# Mutating an antibody Fv against a DUF1330 domain-containing protein

The starting design is an antibody Fv set against a largely helical patch of a DUF1330 domain-containing protein from Sphingosinicellaceae.

Target: MDSDGPHYLLVSAKVSDRAKMGAYAKALADSGLYARHGGFYRFIGQPCADMESWDGSSIVCAEFPSRSAAEAFWHSAEYQNDIKPLRDGAGTFHVALFPAAPTKATVKA

Starting design: VH: EVQLVESGGGLIQPGGSLRLSCAASGLTISENFMSWVRQAPGKGLEWVSVIYPTGRAYYADSVKGRFTISRDNSKNTLYLQMNSLRAEDTAVYYCARTTHKGFSWGQGTLVTVSS VL: DIQMTQSPSSLSASVGDRVTITCQASQDIRKVLNWYQQKPGKAPKLLIYDATKLETGVPSRFSGSGSGTDFTFTISSLQPEDIATYYCQQSGTYEVTFGQGTRLEIK

The predicted pose of the binder on its target:
């Protein structure tokens, strides 16, 4: 089965309709979908500082215990049909799944 | 303050129909997951139905085809239309809002199905 | 659907006793489990959510533990006002299910 460690669903968002985005965020939280798949936010929101020409995007970083858990969340019928459509027209979104960084034991100097 | 007030319960014969209402204040029905949960006298809790913010509804197997959850957003009211009622549908029916923590409950309305 | 087996179905204990109630899920539900207290004639009241987290305003004598399929609810020192029926509830799917309930009485 999938045992390749934590994976991170990373979302870059530029919001153009705050009411739609709010409705989506509330529904996602109230659905409990993250908890069902072992997911939780590592960080979320606007940067606390612009270090080099930040483009204004908000970032969501959600950690899942495995790749399969993250993919099950994203591809679930509930997310795709009942939650995600609430953000249609709310902004521009880019979404990808990333593996955890190698452990200290696996990263050679 | 959030309040959920159920109404429409009463005595009905088997095979009859009844419509429950849940008036909400302090929240917007259309922005929330809204559920019905029932409890037969002296028995445990049983989930009945949920309606999502999108309007999509789901039902317990025991009520599929007989019960319909709906809402009137202009009145901020949740409904449960109960058709083809049976004695085993006798229960207190709770209106509830689903949050990330679980259910937030109304006070319930009693439905008795008896000949 | 996910079946919840709650035990015991009833129990009697003395004030000050430690009380333990268990729930077993028919499949892995991670920590997506809540505990409710229900007093006669009242709606259920949330005590514990996400298996271990205490709801605001709930006394610290209540606690929950477990994950996966086996869950435990504990009252560390039973008080007279804790007479109630207790339910576990899972929401690992949209089809929520409850345990059968545990009726708690004071000797």
């Amino acid at each position: 089965m999938d045992s390749d460690g934590p994976h991170y669903l990373l979302v870059s968002a530029k919001v153009s309709d705050r009411a739609k985005m709010g409705a989506y965020a509330k529904a996602l939280a109230d659905s409990g979908l993250y908890a069902r798949h072992g997911g939780f936010y590592r960080f979320i929101g606007q940067p606390c500082a612009d270090m080099e020409s930040w483009d204004g995007s908000s970032i969501v970083c959600a950690e899942f215990p495995s790749r399969s858990a993250a993919e099950a969340f994203w591809h679930s019928a509930e997310y795709q049909n009942d939650i995600k459509p609430l953000r249609d027209g709310a902004g521009t979104f880019h979404v990808a799944l990333f593996p955890a960084a190698p452990t200290k034991a696996t990263v050679k100097a | 303050e959030v309040q959920l007030v159920e109404s429409g319960g009463g005595l009905i014969q088997p095979g009859g129909s009844l419509r429950l209402s849940c008036a909400a204040s302090g929240l917007t029905i259309s922005e929330n997951f809204m559920s019905w949960v029932r409890q037969a006298p002296g028995k445990g809790l049983e989930w009945v139905s949920v309606i999502y913010p999108t309007g999509r509804a789901y039902y317990a197997d025991s009520v599929k085809g007989r019960f319909t959850i709906s809402r009137d957003n202009s009145k901020n009211t949740l409904y449960l239309q109960m058709n083809s009622l049976r004695a085993e549908d006798t229960a207190v029916y709770y209106c509830a809002r689903t949050t990330h923590k679980g259910f937030s409950w109304g006070q319930g309305t009693l439905v008795t199905v008896s000949s | 659907d996910i079946q919840m087996t709650q035990s015991p179905s009833s129990l009697s204990a003395s004030v000050g006793d430690r009380v333990t109630i268990t729930c077993q899920a028919s499949q892995d539900i991670r920590k997506v489990l809540n505990w409710y207290q229900q007093k006669p004639g009242k709606a259920p009241k949330l005590l514990i959510y996400d298996a271990t987290k205490l709801e605001t305003g709930v006394p610290s004598r209540f606690s929950g533990s477990g994950s996966g399929t086996d869950f435990t609810f504990t009252i560390s020192s039973l008080q007279p006002e804790d007479i109630a029926t207790y339910y576990c509830q899972q929401s690992g799917t949209y089809e929520v299910t409850f345990g059968q309930g545990t009726r708690l009485e004071i000797k």

Numbering runs sequentially along each chain. Binder residues are marked VH or VL, and unmarked residues belong to the target.

VH Phe33 lies against Ala27, Asp30, Ser31 and Ile83, while VH Asn32 hydrogen-bonds to Lys26. In CDR-H2, VH Tyr52 hydrogen-bonds to Glu78, VH Arg56 and VH Tyr58 engage Asp82, and VH Pro53 and VH Thr54 cover Leu86. VL meets the stretch from Ala35 to Gly38.

All structures and effects here are computed predictions, not measurements. Each trial is compared with the baseline, the best design so far.

## VH R56G

What happens when glycine replaces this CDR-H2 arginine?

Prediction: The modelled interaction gets much weaker, and the baseline stays. VH Arg56 rests against Asp82 and forms a salt bridge with it. Glycine offers neither charge nor side chain, and the variant cannot be placed reliably, suggesting that this pairing anchors the loop.

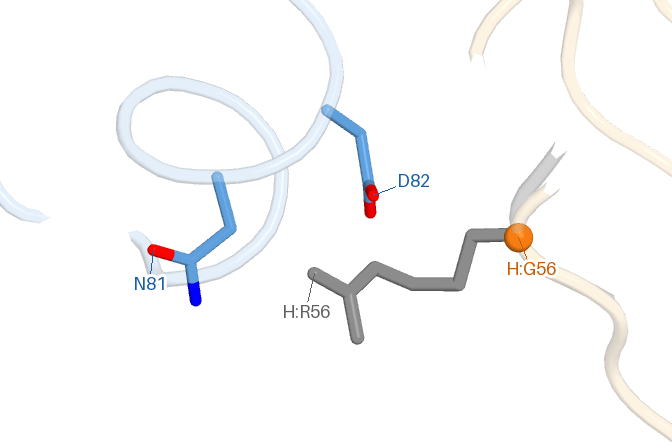
VH R56G overlaid on the baseline pose near Asn81 and Asp82, with the old side chain gray, the new residue orange and target residues blue. These views use one predicted model apiece and draw its polar contacts as dashes; the discussion ignores those that don't recur across predictions.

## VH T98V

How does valine compare with threonine in CDR-H3?

Prediction: The modelled interaction gets stronger, and T98V enters the baseline. A methyl replaces a hydroxyl, but either residue only grazes Asp30. Elsewhere, VL Thr93 gains packing against Ser31 and a hydrogen bond to Glu78, so the benefit may be indirect.

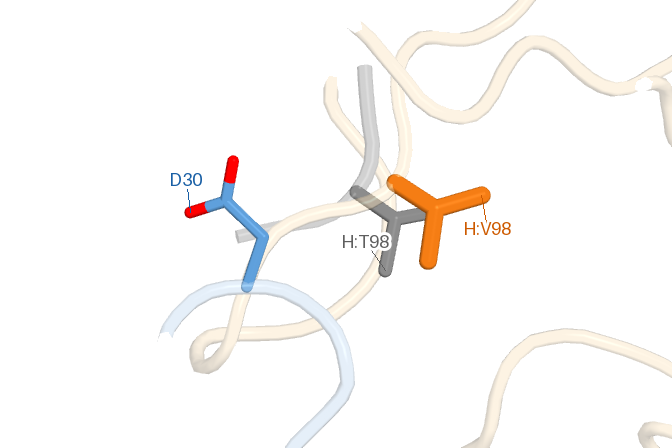
VH T98V beside Asp30.

## VH Y52D + VL T93G + VL Y94F

What follows from changing CDR-H2 and CDR-L3 together?

Prediction: The set is expected to destabilize the complex greatly and is dropped. No dependable pose emerges. In the baseline, VH Tyr52 and VL Thr93 hydrogen-bond to Glu78, which VL Tyr94 just brushes. The mutations remove those hydroxyls, and VH Asp52 would face acidic Glu78 and Asp82. Repulsion is plausible, though no mutation is isolated.

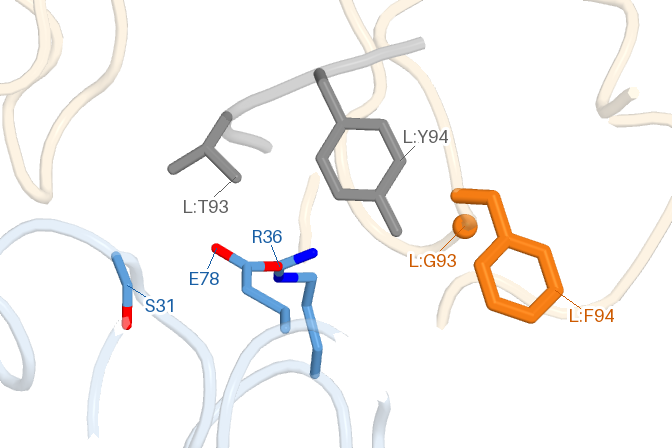
VL T93G + VL Y94F overlaid on the baseline pose, with Ser31, Arg36 and Glu78.

## VL G92F

What does phenylalanine do in place of this CDR-L3 glycine?

Prediction: The modelled interaction weakens sharply, so glycine stays. The ring lies against Arg36, which glycine hardly reaches. However, VH Tyr58 loses its packing on Asp82, and VL Thr93 loses Ser31 and Glu78. The added bulk may shift the binder at the expense of other contacts.

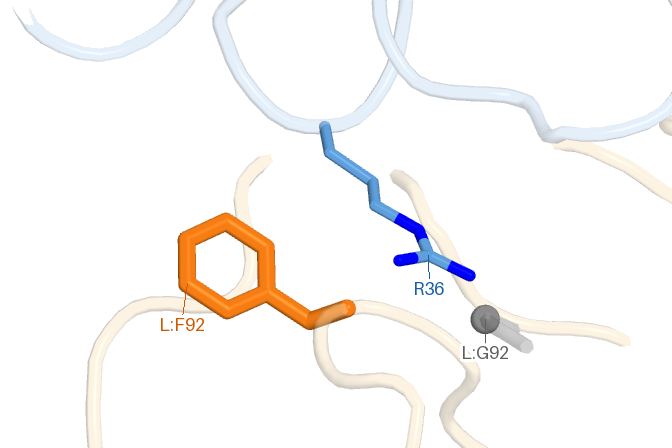
VL G92F near Arg36, with the old binder overlaid on the new pose.

## VH N32S + VH Y52R + VL Y94R

How does the design respond to a serine and two arginines?

Prediction: A much weaker modelled interaction leaves the baseline unchanged. VH Arg52 forms a salt bridge with Asp82 but lacks the tyrosine's hydrogen bond to Glu78. VL Arg94 presses closer to Glu78 than its predecessor, while VL Thr93 loses its bond there. The shorter VH Ser32 no longer hydrogen-bonds to Lys26. Complementary charge apparently fails to offset these losses.

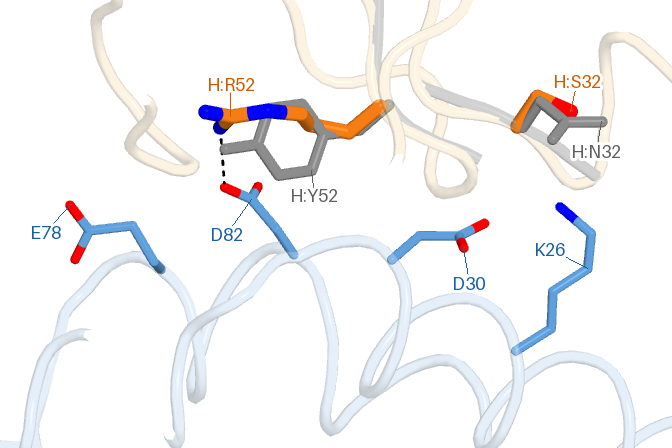
VH Y52R + VH N32S with Lys26, Asp30, Glu78 and Asp82.

## VH Y52N + VH Y58H + VL G92E

What if two tyrosines shrink and a glycine becomes glutamate?

Prediction: The combination is computed to destabilize the complex severely and is set aside. Its placement is uncertain. VH Tyr52 and VH Tyr58 hydrogen-bond to Glu78 and Asp82 respectively, and shorter side chains may fall short of them. VL Glu92 also adds bulk near Arg36, so the cause remains open.

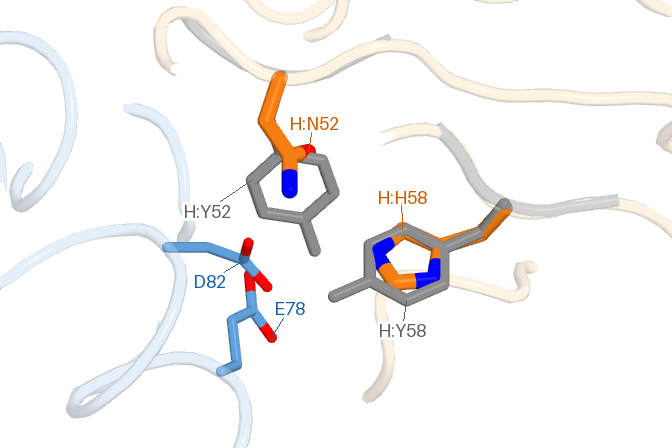
VH Y52N + VH Y58H overlaid on the baseline pose, with Glu78 and Asp82.

## VH E31D + VH H100N + VL Y94R

What comes of mutating CDR-H1, CDR-H3 and CDR-L3 at once?

Prediction: The modelled interaction strengthens, and all three mutations join the baseline. VH Asp31 skims Lys26 as glutamate does, and VH Asn100 preserves the backbone-to-backbone hydrogen bond with Asp30. VL Arg94 lightly touches Arg36 as well as Glu78. VH Thr99 now settles against Asp30, while VL Thr93 gives up Ser31 and Glu78. Positive charge near Glu78 may help, but no single mutation can be credited.

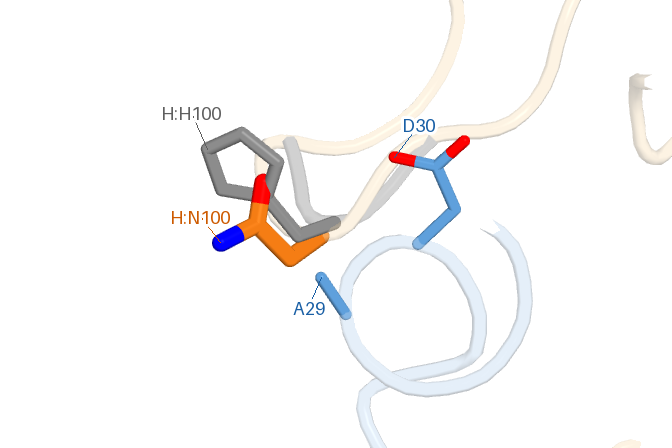
VH H100N beside Ala29 and Asp30.

## VH F33L + VH N100Y + VL V32D

How do leucine, tyrosine and aspartate fare together?

Prediction: They destabilize the modelled complex and are not kept. VH Leu33 retains Ala27 and Ser31 but loses Asp30 and Ile83. VH Tyr100 still bonds to Asp30 through its backbone. VL Asp32 only grazes Ala35 and Arg36, where valine packs on Ala35, a surface probably better suited to a nonpolar partner. The VH Thr99 contact with Asp30 and the VL Ser91 bond to Arg36 also disappear.

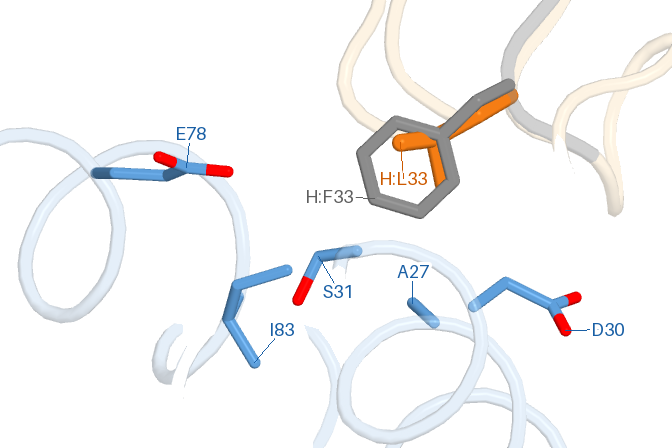
VH F33L with Ala27, Asp30, Ser31, Glu78 and Ile83.

## VL G92F on the updated baseline

What does this phenylalanine do in its new surroundings?

Prediction: The modelled interaction gets weaker, though less drastically than before, and glycine remains. VL Phe92 packs against Arg36 and adds a backbone hydrogen bond to it, while VH Asn100 reaches Ala29. These gains do not explain the decline. The loop may need glycine's small size or backbone freedom.

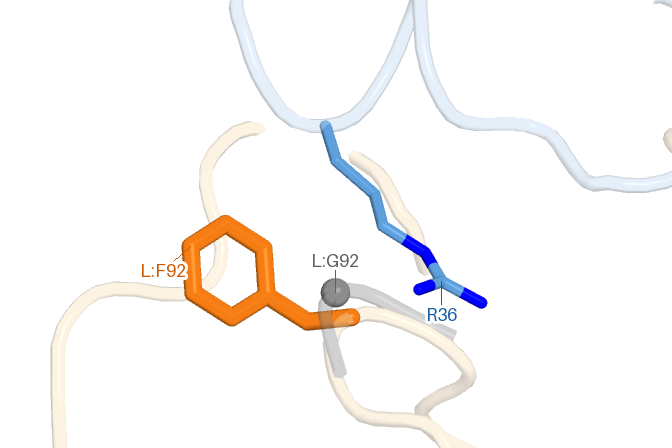
VL G92F beside Arg36.

## VH D31Y + VH V98N + VL R30S

What results from changing two VH residues and a CDR-L1 arginine?

Prediction: A large loss of stability is predicted, and the baseline holds. The variant has no trustworthy pose. VH Asp31 and VH Val98 have only glancing contacts, with Lys26 and Asp30. VL Arg30 hydrogen-bonds to the Arg36 backbone and lies along His37 and Gly38. Serine probably cannot span that distance, although the VH mutations could also contribute.

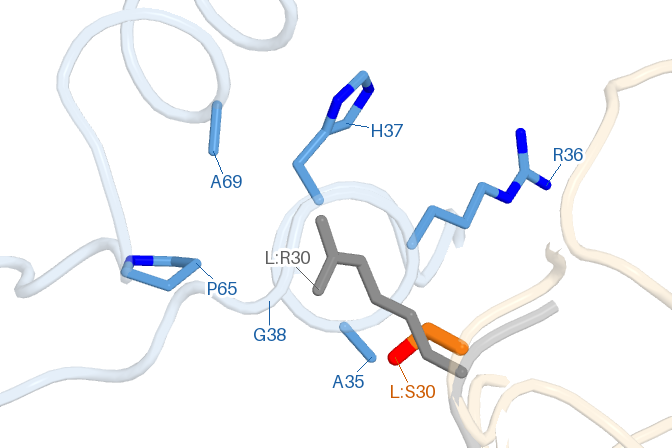
VL R30S with Ala35, Arg36, His37, Gly38, Pro65 and Ala69.

## VL S91Q

What difference does a longer polar side chain make here?

Prediction: The modelled interaction is essentially unchanged, and serine stays. Both residues hydrogen-bond to Arg36 through their own backbone, which likely explains why the swap matters so little.

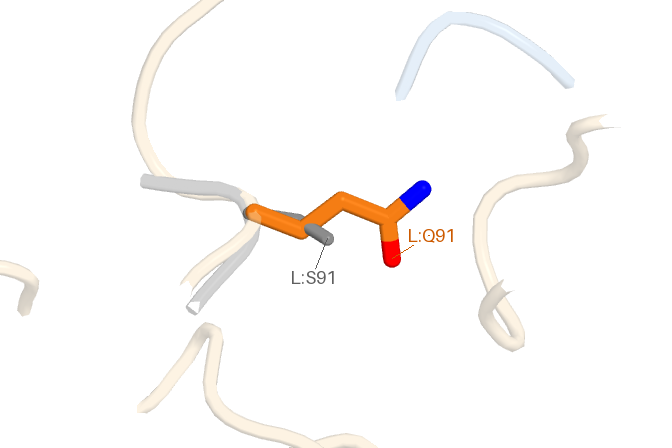
VL S91Q, with no target residue near enough to draw.

## VH D31E + VH R56I + VL T93Y

How does restoring glutamate play out alongside isoleucine and tyrosine?

Prediction: The modelled interaction becomes far weaker, so none is retained. The binder's position is unresolved. VH Glu31 is a conservative change near Lys26, but VH Ile56 cannot form the salt bridge to Asp82. VL Tyr93 adds bulk where threonine's backbone now bonds to Arg36. Losing the salt bridge is a likely contributor, given R56G.

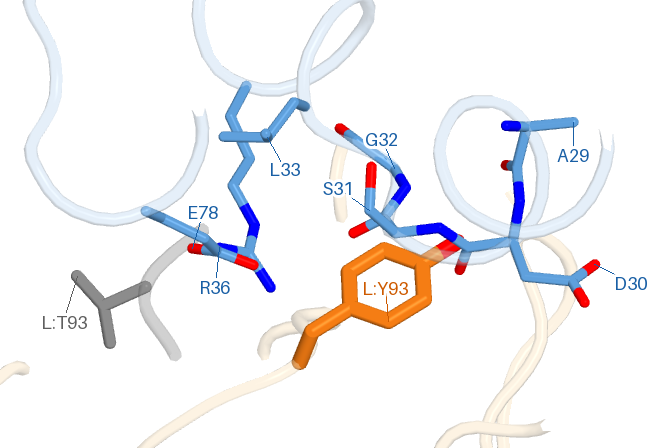
VL T93Y overlaid on the baseline pose, with nearby residues including Ser31, Arg36 and Glu78.

## VH P53N + VH R56Q + VL T93V

What is the effect of two amides in CDR-H2 and a valine in CDR-L3?

Prediction: Together they strongly destabilize the modelled complex and are discarded. No reliable arrangement is found. VH Asn53 replaces a rigid, nonpolar ring that sits on Leu86, and VH Gln56 has no charge to pair with Asp82. VL Val93 could in principle keep the backbone bond to Arg36, which makes CDR-H2 the likelier source of the loss.

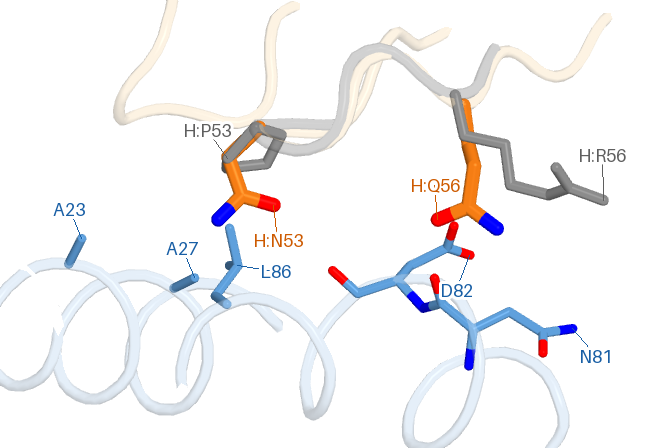
VH R56Q + VH P53N overlaid on the baseline pose, with Ala23, Ala27, Asn81, Asp82 and Leu86.

## VH F33M + VH Y52N + VH R56F

What happens with methionine in CDR-H1 and two CDR-H2 changes?

Prediction: The computed interaction is much weaker, and the baseline stands. The pose is again doubtful. Flexible methionine replaces the ring lying on Ala27, Asp30, Ser31 and Ile83. Meanwhile, the tyrosine that bonds to Glu78 and the arginine paired with Asp82 are both removed, so methionine's own effect cannot be judged.

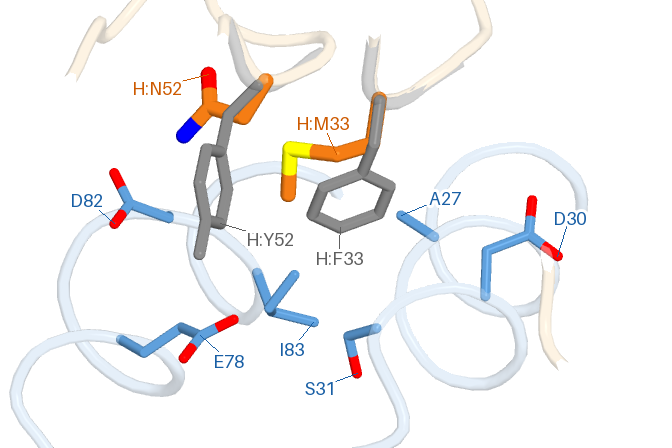
VH F33M + VH Y52N overlaid on the baseline pose, with Ala27, Asp30, Ser31, Glu78, Asp82 and Ile83.

## VL G92Y

How does tyrosine behave at the CDR-L3 glycine?

Prediction: It is expected to destabilize the complex substantially and is not adopted. Like phenylalanine, it gains packing and a backbone hydrogen bond with Arg36, but VH Thr99 slips off Asp30. An aromatic residue here seems to cost more than its local contacts return.

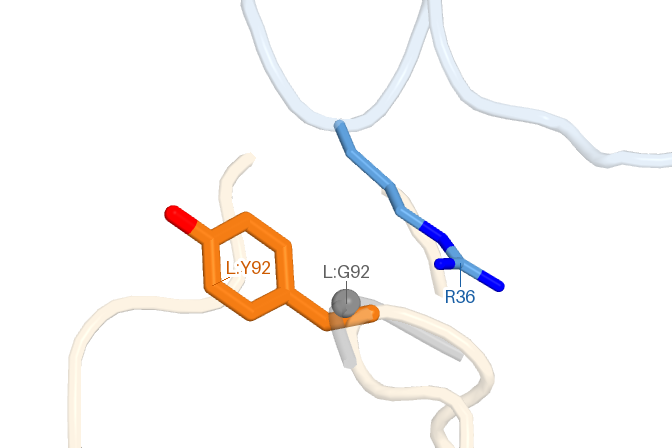
VL G92Y beside Arg36.

## VH Y58A + VL R30Y + VL R94N

What follows when a tyrosine and two arginines are replaced?

Prediction: The modelled interaction weakens greatly, leaving the baseline in place. VH Ala58 loses Asp82, and VH Tyr52 no longer hydrogen-bonds to Glu78. VL Tyr30 spreads over Arg36, His37, Gly38 and Pro65 but lacks arginine's bond to the target backbone. VL Asn94 only brushes Glu78. VH Asn100 gains packing on Asp30 and VL Thr93 regains Ser31 and Glu78, apparently without compensating.

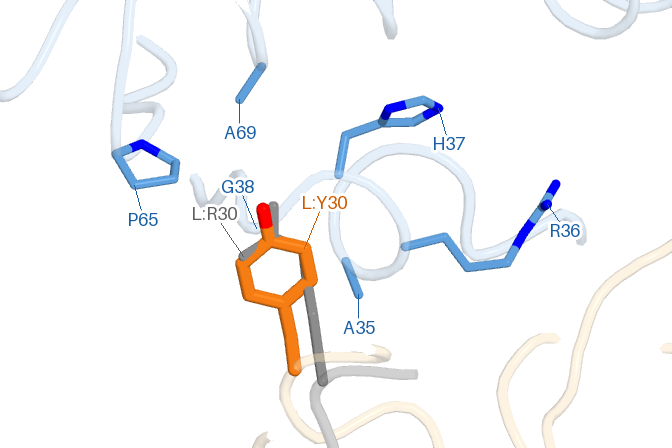
VL R30Y with Ala35, Arg36, His37, Gly38, Pro65 and Ala69.

## VH F33I

What does isoleucine do in place of the CDR-H1 phenylalanine?

Prediction: It stabilizes the modelled complex and enters the baseline. VH Ile33 keeps Asp30 and Ser31 but releases Ala27 and Ile83. VH Arg56 gains contact with Asn81, while VH Thr99 leaves Asp30. The contacts alone do not explain the gain, though a compact side chain may let neighboring loops seat better.

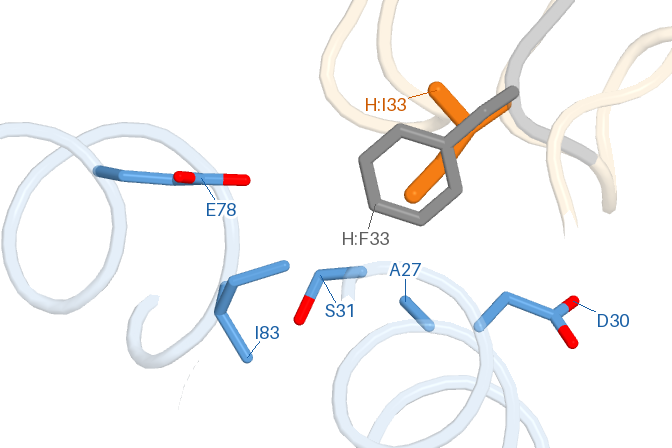
VH F33I with Ala27, Asp30, Ser31, Glu78 and Ile83.

## The resulting design

The best design carries VH E31D + VH F33I + VH T98V + VH H100N + VL Y94R. Its predicted interaction is much stronger than the starting design's, and its interface is modelled with confidence. Here VL Arg94 packs against Glu78 and forms a salt bridge with Asp82.

Final design: VH: EVQLVESGGGLIQPGGSLRLSCAASGLTISDNIMSWVRQAPGKGLEWVSVIYPTGRAYYADSVKGRFTISRDNSKNTLYLQMNSLRAEDTAVYYCARVTNKGFSWGQGTLVTVSS VL: DIQMTQSPSSLSASVGDRVTITCQASQDIRKVLNWYQQKPGKAPKLLIYDATKLETGVPSRFSGSGSGTDFTFTISSLQPEDIATYYCQQSGTREVTFGQGTRLEIK

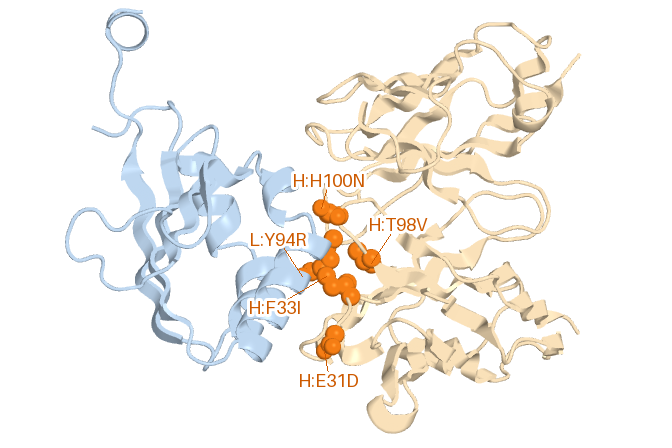
The whole final complex, with the target pale blue, the binder pale orange and side chains that differ from the start as orange spheres.

## What this target wants from a binder

The predictions favor positive charge and tyrosine hydroxyls around Glu78 and Asp82, supplied by VH Arg56, VH Tyr52, VH Tyr58 and VL Arg94. The clearest evidence is for VH Arg56. Every variant replacing either tyrosine also fares much worse, though always with other mutations present.

Against Asp30 and Ser31, the models prefer isoleucine to phenylalanine at VH 33, with valine over threonine nearby at VH 98. The best design keeps VH Asn32 bonded to Lys26, VH Pro53 and VH Thr54 over Leu86, nonpolar VL Val32 on Ala35, and the long VL Arg30 reaching the Arg36 backbone. VH 100, VL 91 and VL 93 bond through their backbones, and VL 91 accepts serine or glutamine.

The predictions argue against stripping the partners of Glu78 and Asp82, and against replacing VL Gly92 with an aromatic residue, even when it adds contacts.